Researcher: A phenylalanine near the target's C-terminus sits among several binder side chains. The target is an archaeal DUF1697 domain-containing protein, and the design is an 82-residue minibinder.

The target sequence is: MDRGVAFIRGIGMFGRNNYRKEEILECLDQIKSFRIVGMYGNDNVIFEKEGMHYASAGKAIEDALERKFGKKFYVTTRSISTIKAIAEKFGNQML

The starting binder is: MSEYEKALEDEDDFGDVVKKALGKVNAKTYLRDPEKFIRQFAKAVRKQYKKKLGKEAPSMSESEEYVEDIVSLILFYLLILN

Computed backbone of the complex, before any changes:
């Protein structure tokens, strides 16, 4: 099982929370071959997937949000391993 | 979808460009002068983009916005996921 992070753009703009976390989770729960592991705030989703590419997972999230809220969201997905690699390089430079 | 997101959709290209750019900057600068770090990191990313993809990188302004997102991703991992 592959674990990734989805970054949903535009949810917290201007310091306002226009979208409820529960509504976001409800629409994402319907995506097949996709499981929510956790969510931080209402714009960062930790997920697991089977056989789906990361770009396809991002597209599925965008489509689910658009159906629920009637607005186009932009979602960037990255593997946890890629995030870890760049974050560790940055963090090591801070020591 | 930004120009950076389209061009660096491939995880290996993204990781290579960003890791090499991080090798050209000092992360400690972020603590003292975040705006200076963003400019330095954006310049480094623009250079690595051109080396990797063989084409001109997006504007400095677009590049600063992209690296701000990258720093947010780094901090999210270090503070939330780690």
């Amino acid at each position: 099982m592959d674990r990734g992070v989805a970054f949903i753009r535009g949810i917290g703009m201007f310091g306002r929370n226009n979208y409820r976390k529960e509504e976001i989770l409800e629409c994402l729960d319907q995506i097949k071959s996709f499981r929510i592991v956790g969510m931080y705030g209402n714009d960062n989703v930790i997920f697991e997937k089977e056989g789906m590419h990361y770009a396809s997972a991002g597209k599925a999230i965008e489509d689910a949000l658009e159906r629920k809220f009637g607005k186009k969201f932009y979602v960037t997905t990255r593997s946890i391993s890629t995030i870890k690699a760049i974050a560790e390089k940055f963090g090591n430079q801070m020591l | 979808m930004s120009e950076y997101e389209k061009a660096l959709e491939d995880e290996d290209d993204f990781g290579d460009v960003v890791k090499k750019a991080l090798g050209k900057v000092n992360a400690k600068t972020y603590l003292r002068d975040p705006e200076k770090f963003i400019r330095q990191f954006a310049k480094a990313v623009r250079k690595q983009y051109k080396k990797k993809l063989g084409k001109e990188a997006p504007s400095m302004s677009e590049s600063e916005e992209y690296v701000e997102d990258i720093v947010s991703l780094i901090l999210f991992y270090l503070l939330i996921l780690n």

What surrounds that residue?

Modeller: It is target F90, which forms a hydrophobic helical patch with I86, A87 and M94. The site extends across target strands bearing F7, Y40 and R78. These structures are computed, and every verdict on binding is a prediction from a modelled interface score, not a measurement.

Researcher: How does the binder change I74F fare? I74 rests against target I86, A87 and F90.

Modeller: It is a poorer predicted binder. F74 keeps those partners, but binder L22 loses target I86 and binder A27 loses its hydrogen bond to target Q93. Despite some new contacts elsewhere, the ring probably crowds its neighbours.

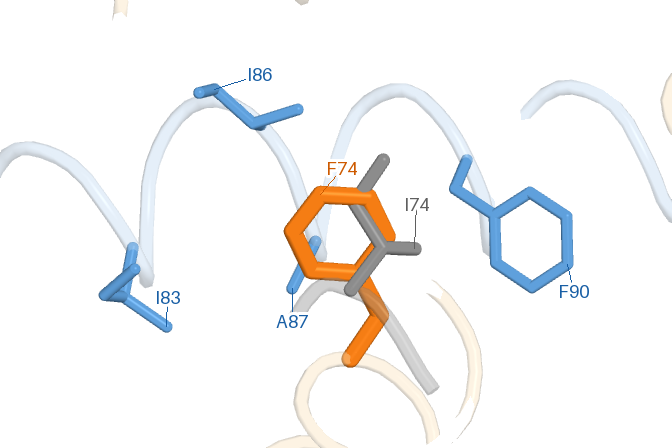
Binder change I74F is shown by target I86, A87 and F90, with the old side chain gray, the new orange and the target blue. These views use one predicted model apiece and draw its polar contacts as dashes; the discussion ignores those that don't recur across predictions.

Researcher: What about L22F+I74V? Binder L22 touches target I86, K89 and F90, and its backbone bonds to Q93; I74 shares that patch.

Modeller: The modelled interface deteriorates. Both positions keep their packing partners, but F22 lacks the Q93 bond, and binder V18 and K19 lose target I86 and K89 respectively. This pair alone cannot assign blame.

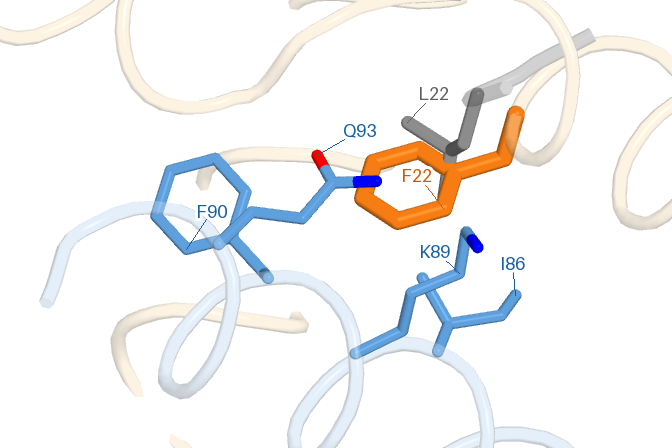
L22F is shown beside target I86, K89, F90 and Q93.

Researcher: And E11Y+A27W? Binder E11 lies against target R78 and hydrogen-bonds to T82 and the S79 backbone. A27 nestles among target F90, Q93 and M94.

Modeller: That is a large predicted loss, and the binder cannot be placed reliably. Tyrosine may disrupt the polar network, or tryptophan may overfill alanine's space.

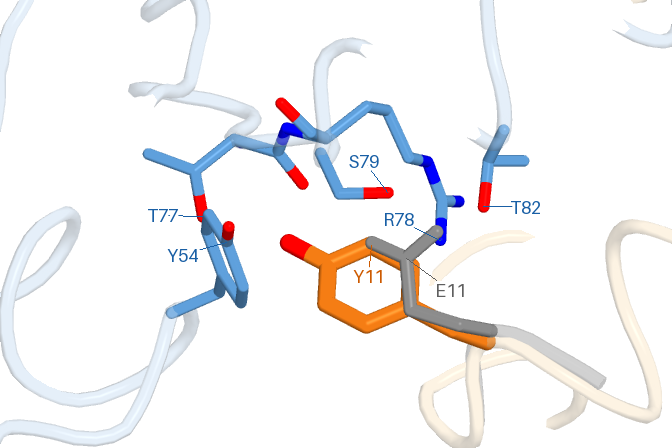
E11Y is overlaid on the earlier pose, near target R78, S79 and T82.

Researcher: What of F14Q+V18R? Both original residues touch target I86, and F14 also meets R78 and T82.

Modeller: The variant is far inferior by the score, with no dependable binding arrangement. Polar side chains probably make poor cover for hydrophobic I86, though the two changes are not separated.

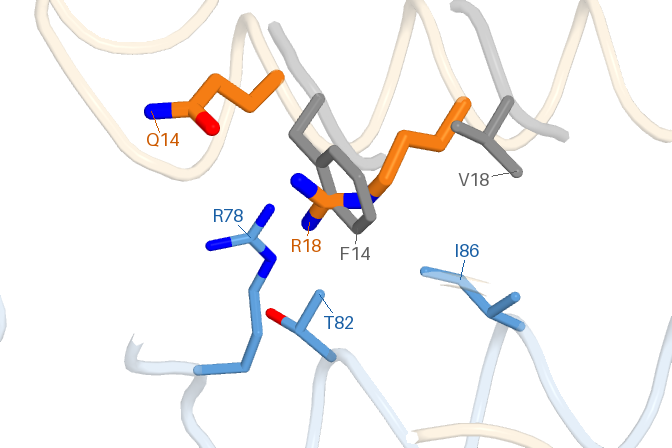
F14Q+V18R is shown with target R78, T82 and I86.

Researcher: S59P changes a binder loop residue with no lasting target contact. What happens?

Modeller: The prediction is essentially unchanged, so the starting design remains the current lead. P59 forms no regular contact either, and the loop seems to tolerate its rigidity.

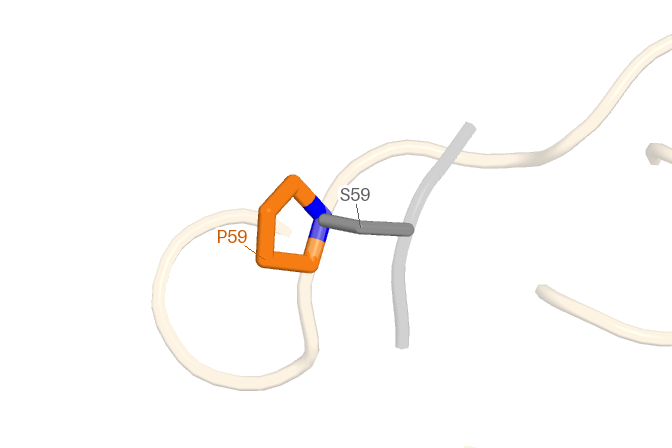
S59P is shown, with no target residue near enough to draw.

Researcher: How about L31F, where the leucine touches target M94?

Modeller: It is about level by the score and is not kept. F31 reaches target F90 as well as M94, but the added contact brings no evident benefit.

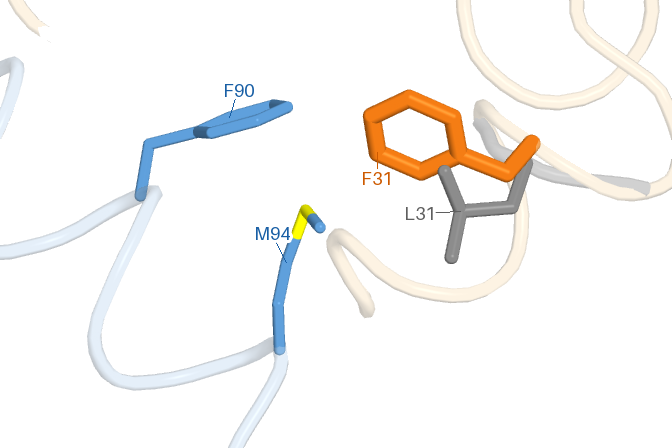
L31F is shown by target F90 and M94, with the old binder overlaid on the new pose.

Researcher: And E5K+E11W? Binder E5 forms a salt bridge with target R9 and a hydrogen bond with T76, while E11 engages R78, S79 and T82.

Modeller: This is expected to be a much weaker binder, and its placement is uncertain. Removing two acids and adding a lysine near target arginines plausibly spoils the charge match.

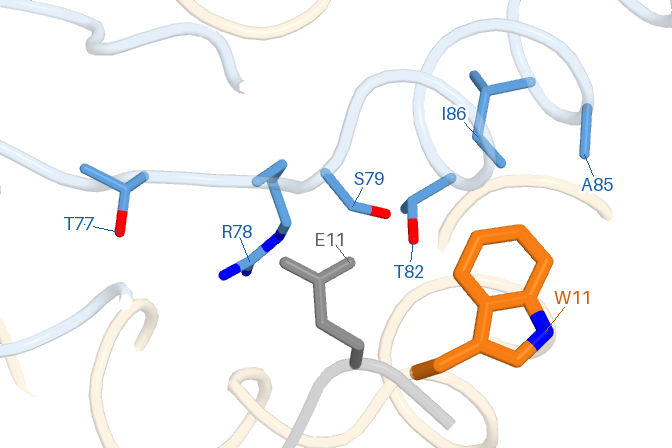
E11W is shown near target R78, S79 and T82.

Researcher: What does L22F do alone, replacing the leucine beside target I86, K89, F90 and Q93?

Modeller: It gives a predicted loss. The contacts shift as in L22F+I74V, including the missing Q93 bond, so L22F suffices to cause that pattern. Its bulk probably displaces the binder's second helix.

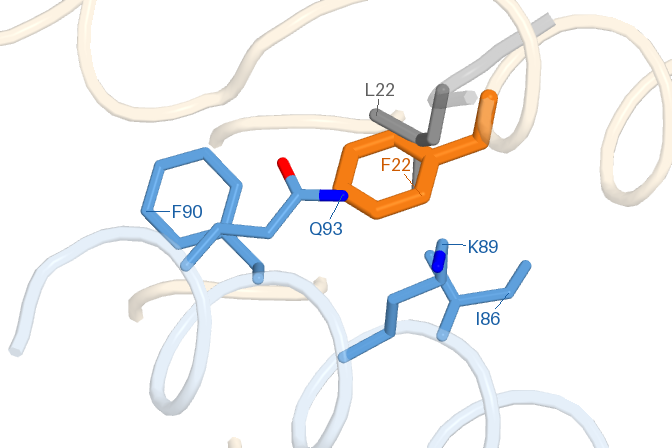
L22F is shown among target I86, K89, F90 and Q93.

Researcher: What about K28L? Binder K28 leans on target M94 and hydrogen-bonds to the L95 backbone.

Modeller: Predicted binding holds steady, and the lysine stays. L28 retains M94 without the hydrogen bond, suggesting that this design can spare it.

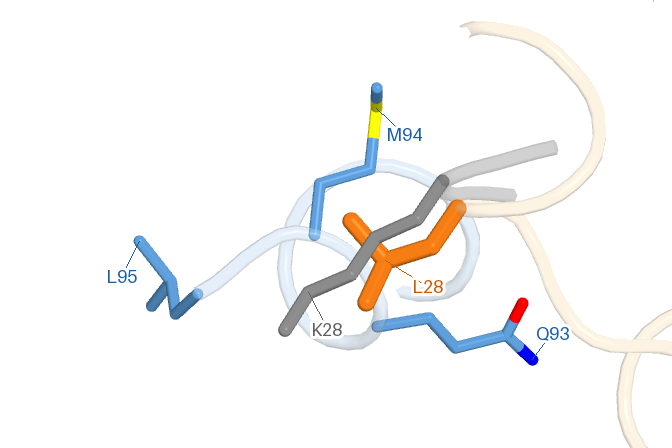
K28L is shown beside target Q93, M94 and L95.

Researcher: And E11K+L78K? Binder E11 sits by target R78, S79 and T82, and binder L78 touches target A87.

Modeller: It is a far poorer predicted binder, with no trustworthy pose. One lysine may repel target R78, while the other may bury a charge against A87. Either could be responsible.

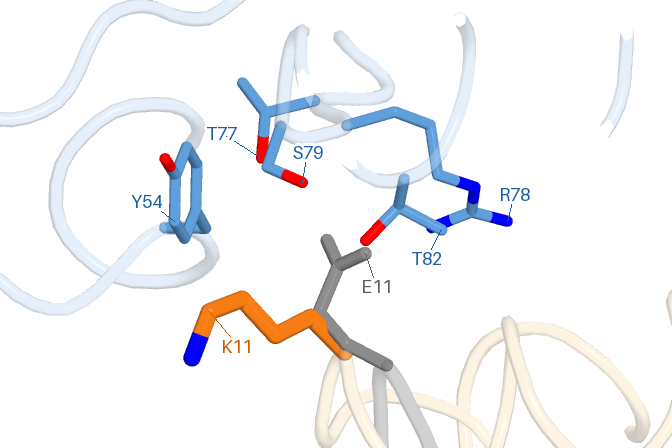
E11K is shown near target R78, S79 and T82.

Researcher: How does L8F+E68R fare? The backbone of binder L8 bonds to target R78, while E68 has no consistent target partner.

Modeller: It brings a predicted gain and becomes the current lead. F8 keeps the backbone bond, R68 finds no regular partner, and binder K19 loses target I86 and K89. These contacts do not explain the gain, and neither change can take sole credit.

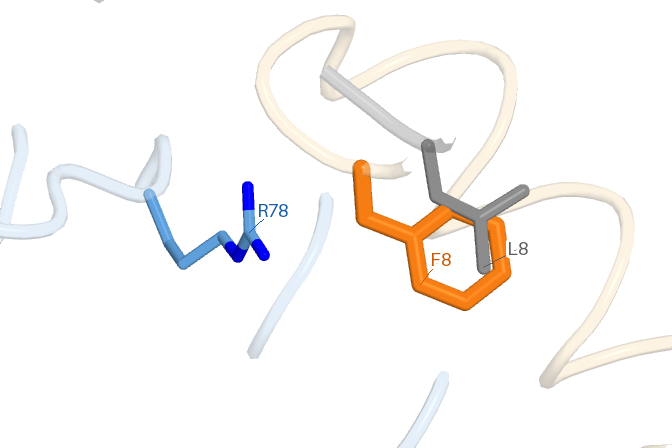
L8F is shown beside target R78.

Researcher: On that design, what about L78I+I80V? Binder L78 meets target A87, and binder I80 meets target Y40.

Modeller: The variant roughly ties by the score and is set aside. V80 still reaches Y40, while I78 loses steady contact with A87, so that contact appears dispensable.

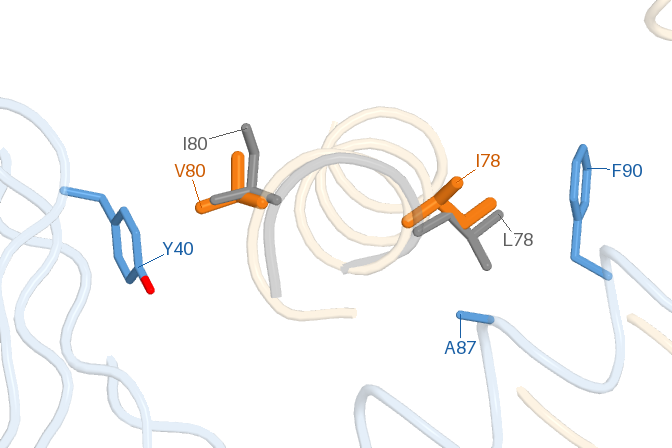
L78I+I80V is shown with target Y40, A87 and F90.

Researcher: And E9D+I74K? Binder E9 has no regular target contact, whereas I74 faces target I86, A87 and F90.

Modeller: The predicted loss is large, and no reliable complex emerges. Burying lysine in that hydrophobic patch is the likelier cause, although E9D cannot be excluded.

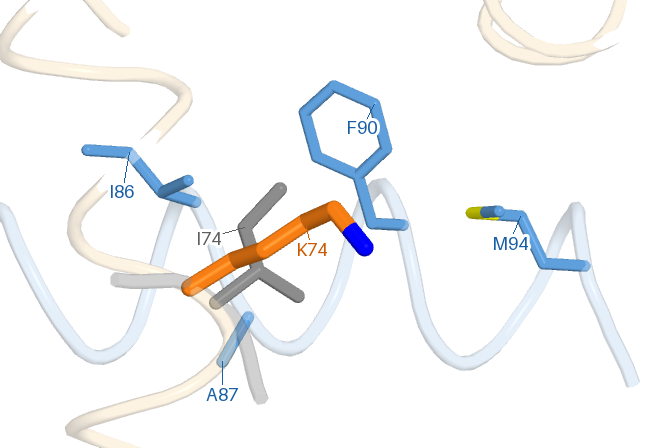
I74K is shown by target I86, A87, F90 and M94.

Researcher: What of Q48E, at a position in the binder's fourth helix without stable target contact?

Modeller: It is inferior by the score. E48 also lacks a target partner, while binder K19 regains target I86 and K89, and binder F76 trades target F7 for I46. These shifts offer no clear explanation.

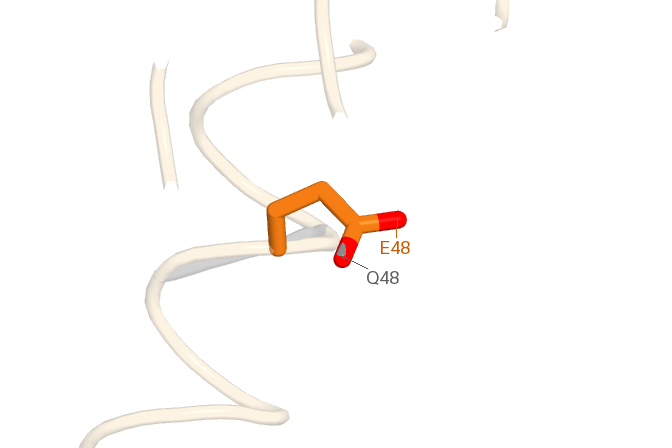
Q48E is shown with the old binder overlaid on the new pose and no target residue nearby.

Researcher: And its neighbour, Y49F? That tyrosine likewise has no lasting target contact.

Modeller: The modelled interface improves greatly, making this the current lead. F49 has no steady target partner, but the backbone of binder M1 now bonds to target E62. Binder E5 gives up its target R9 salt bridge, settles against T76 and bonds to the T77 backbone, while binder F76 loses target F7. Removing the hydroxyl may alter the binder's internal packing and so reseat its N-terminus.

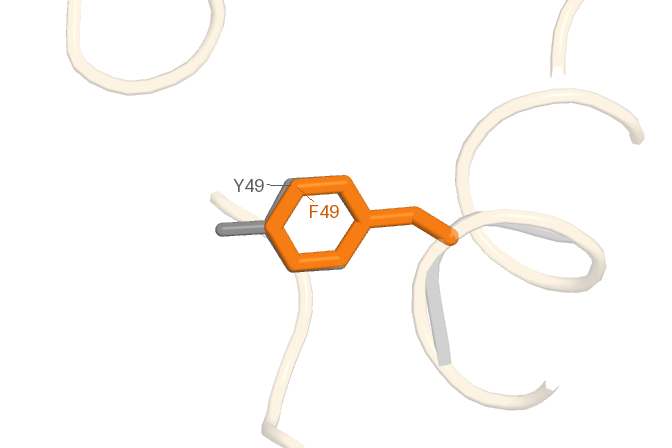
Y49F is shown with the old binder superposed on the new pose and no target residue in range.

Researcher: From there, what does K28Y do to the lysine's contacts with target M94 and L95?

Modeller: The variant is expected to be a much weaker binder. Y28 touches M94 and bonds to its backbone instead of L95's. The rigid ring may suit the target's tail less well than a flexible chain.

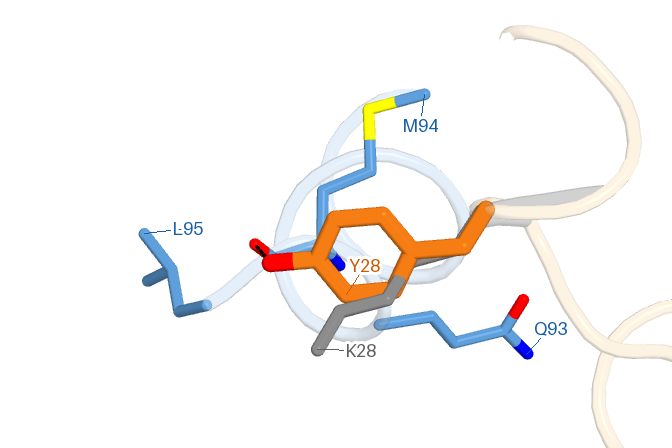
K28Y is shown by target Q93, M94 and L95, with the old binder overlaid on the new pose.

Researcher: What about F8L+F14Q? Binder F8 bonds through its backbone to target R78, and F14 covers R78, T82 and I86.

Modeller: The modelled interface deteriorates sharply. L8 loses its hold, Q14 only grazes R78, and the recently gained contacts of binder M1 and E5 disappear. Since leucine supports the backbone bond in the starting design, F14Q is the stronger suspect, though it is not isolated.

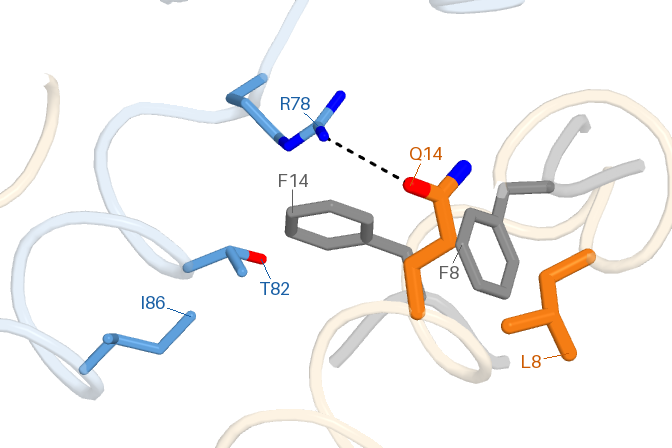
F8L+F14Q is shown with target R78, T82 and I86.

Researcher: And K28V, again replacing the lysine beside target M94 and L95?

Modeller: It is far inferior by the score. V28 merely brushes target Q93 and M94. Farther away, binder M1 and E5 lose their bonds to target E62 and T77, and binder E11 loses a salt bridge with target R78. Valine may be too short. The missing L95 bond is not a full explanation, because K28L loses it harmlessly, albeit in the starting design.

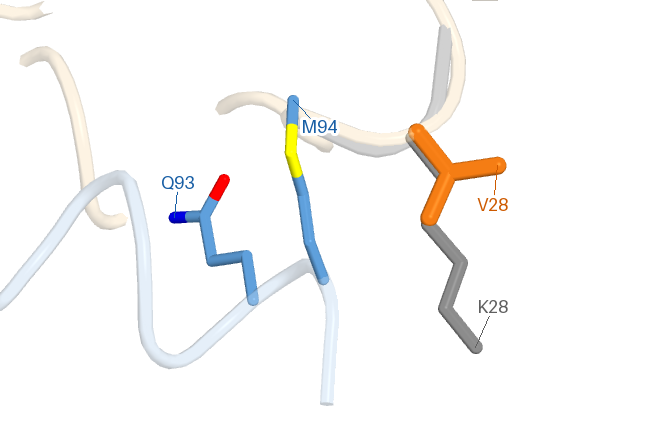
K28V is shown by target Q93 and M94, with the old binder overlaid on the new pose.

Researcher: Which design comes out best overall?

Modeller: The one carrying L8F+Y49F+E68R. It is a far better predicted binder than the start, with a confidently modelled interface.

Its sequence is: MSEYEKAFEDEDDFGDVVKKALGKVNAKTYLRDPEKFIRQFAKAVRKQFKKKLGKEAPSMSESEEYVRDIVSLILFYLLILN

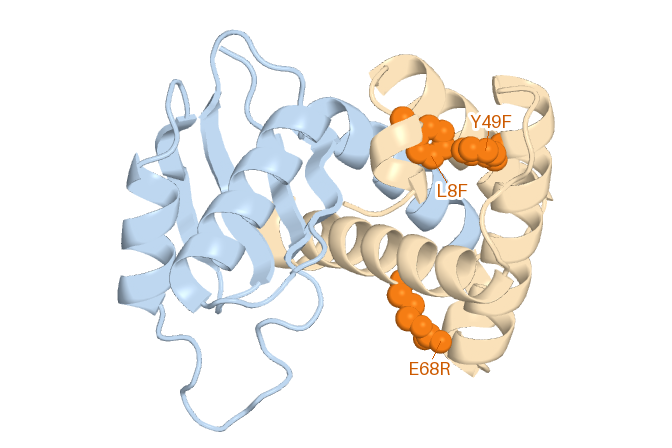
The final complex shows the target in pale blue, the binder in pale orange and the L8F+Y49F+E68R side chains as orange spheres.

Researcher: So what does this target want from a binder?

Modeller: The predictions favor closely fitted hydrophobic cover for target I86, A87 and F90, supplied by binder F14, V18, L22, A27 and I74. Binder L73 and F76 provide similar cover for the target's strands. They also favor acids at binder 5, 11 and 69, facing target R78 and R9, and a long, flexible side chain such as lysine at 28, beside target M94. Phenylalanine at binder 49 helps, apparently indirectly, and F8 with R68 helps as a pair.

They disfavor phenylalanine at binder 22 or 74, tyrosine or valine at 28, and glutamate at 48. Variants that replace binder E11 or put polar side chains into the hydrophobic contacts show large predicted losses, although that evidence comes entirely from paired changes.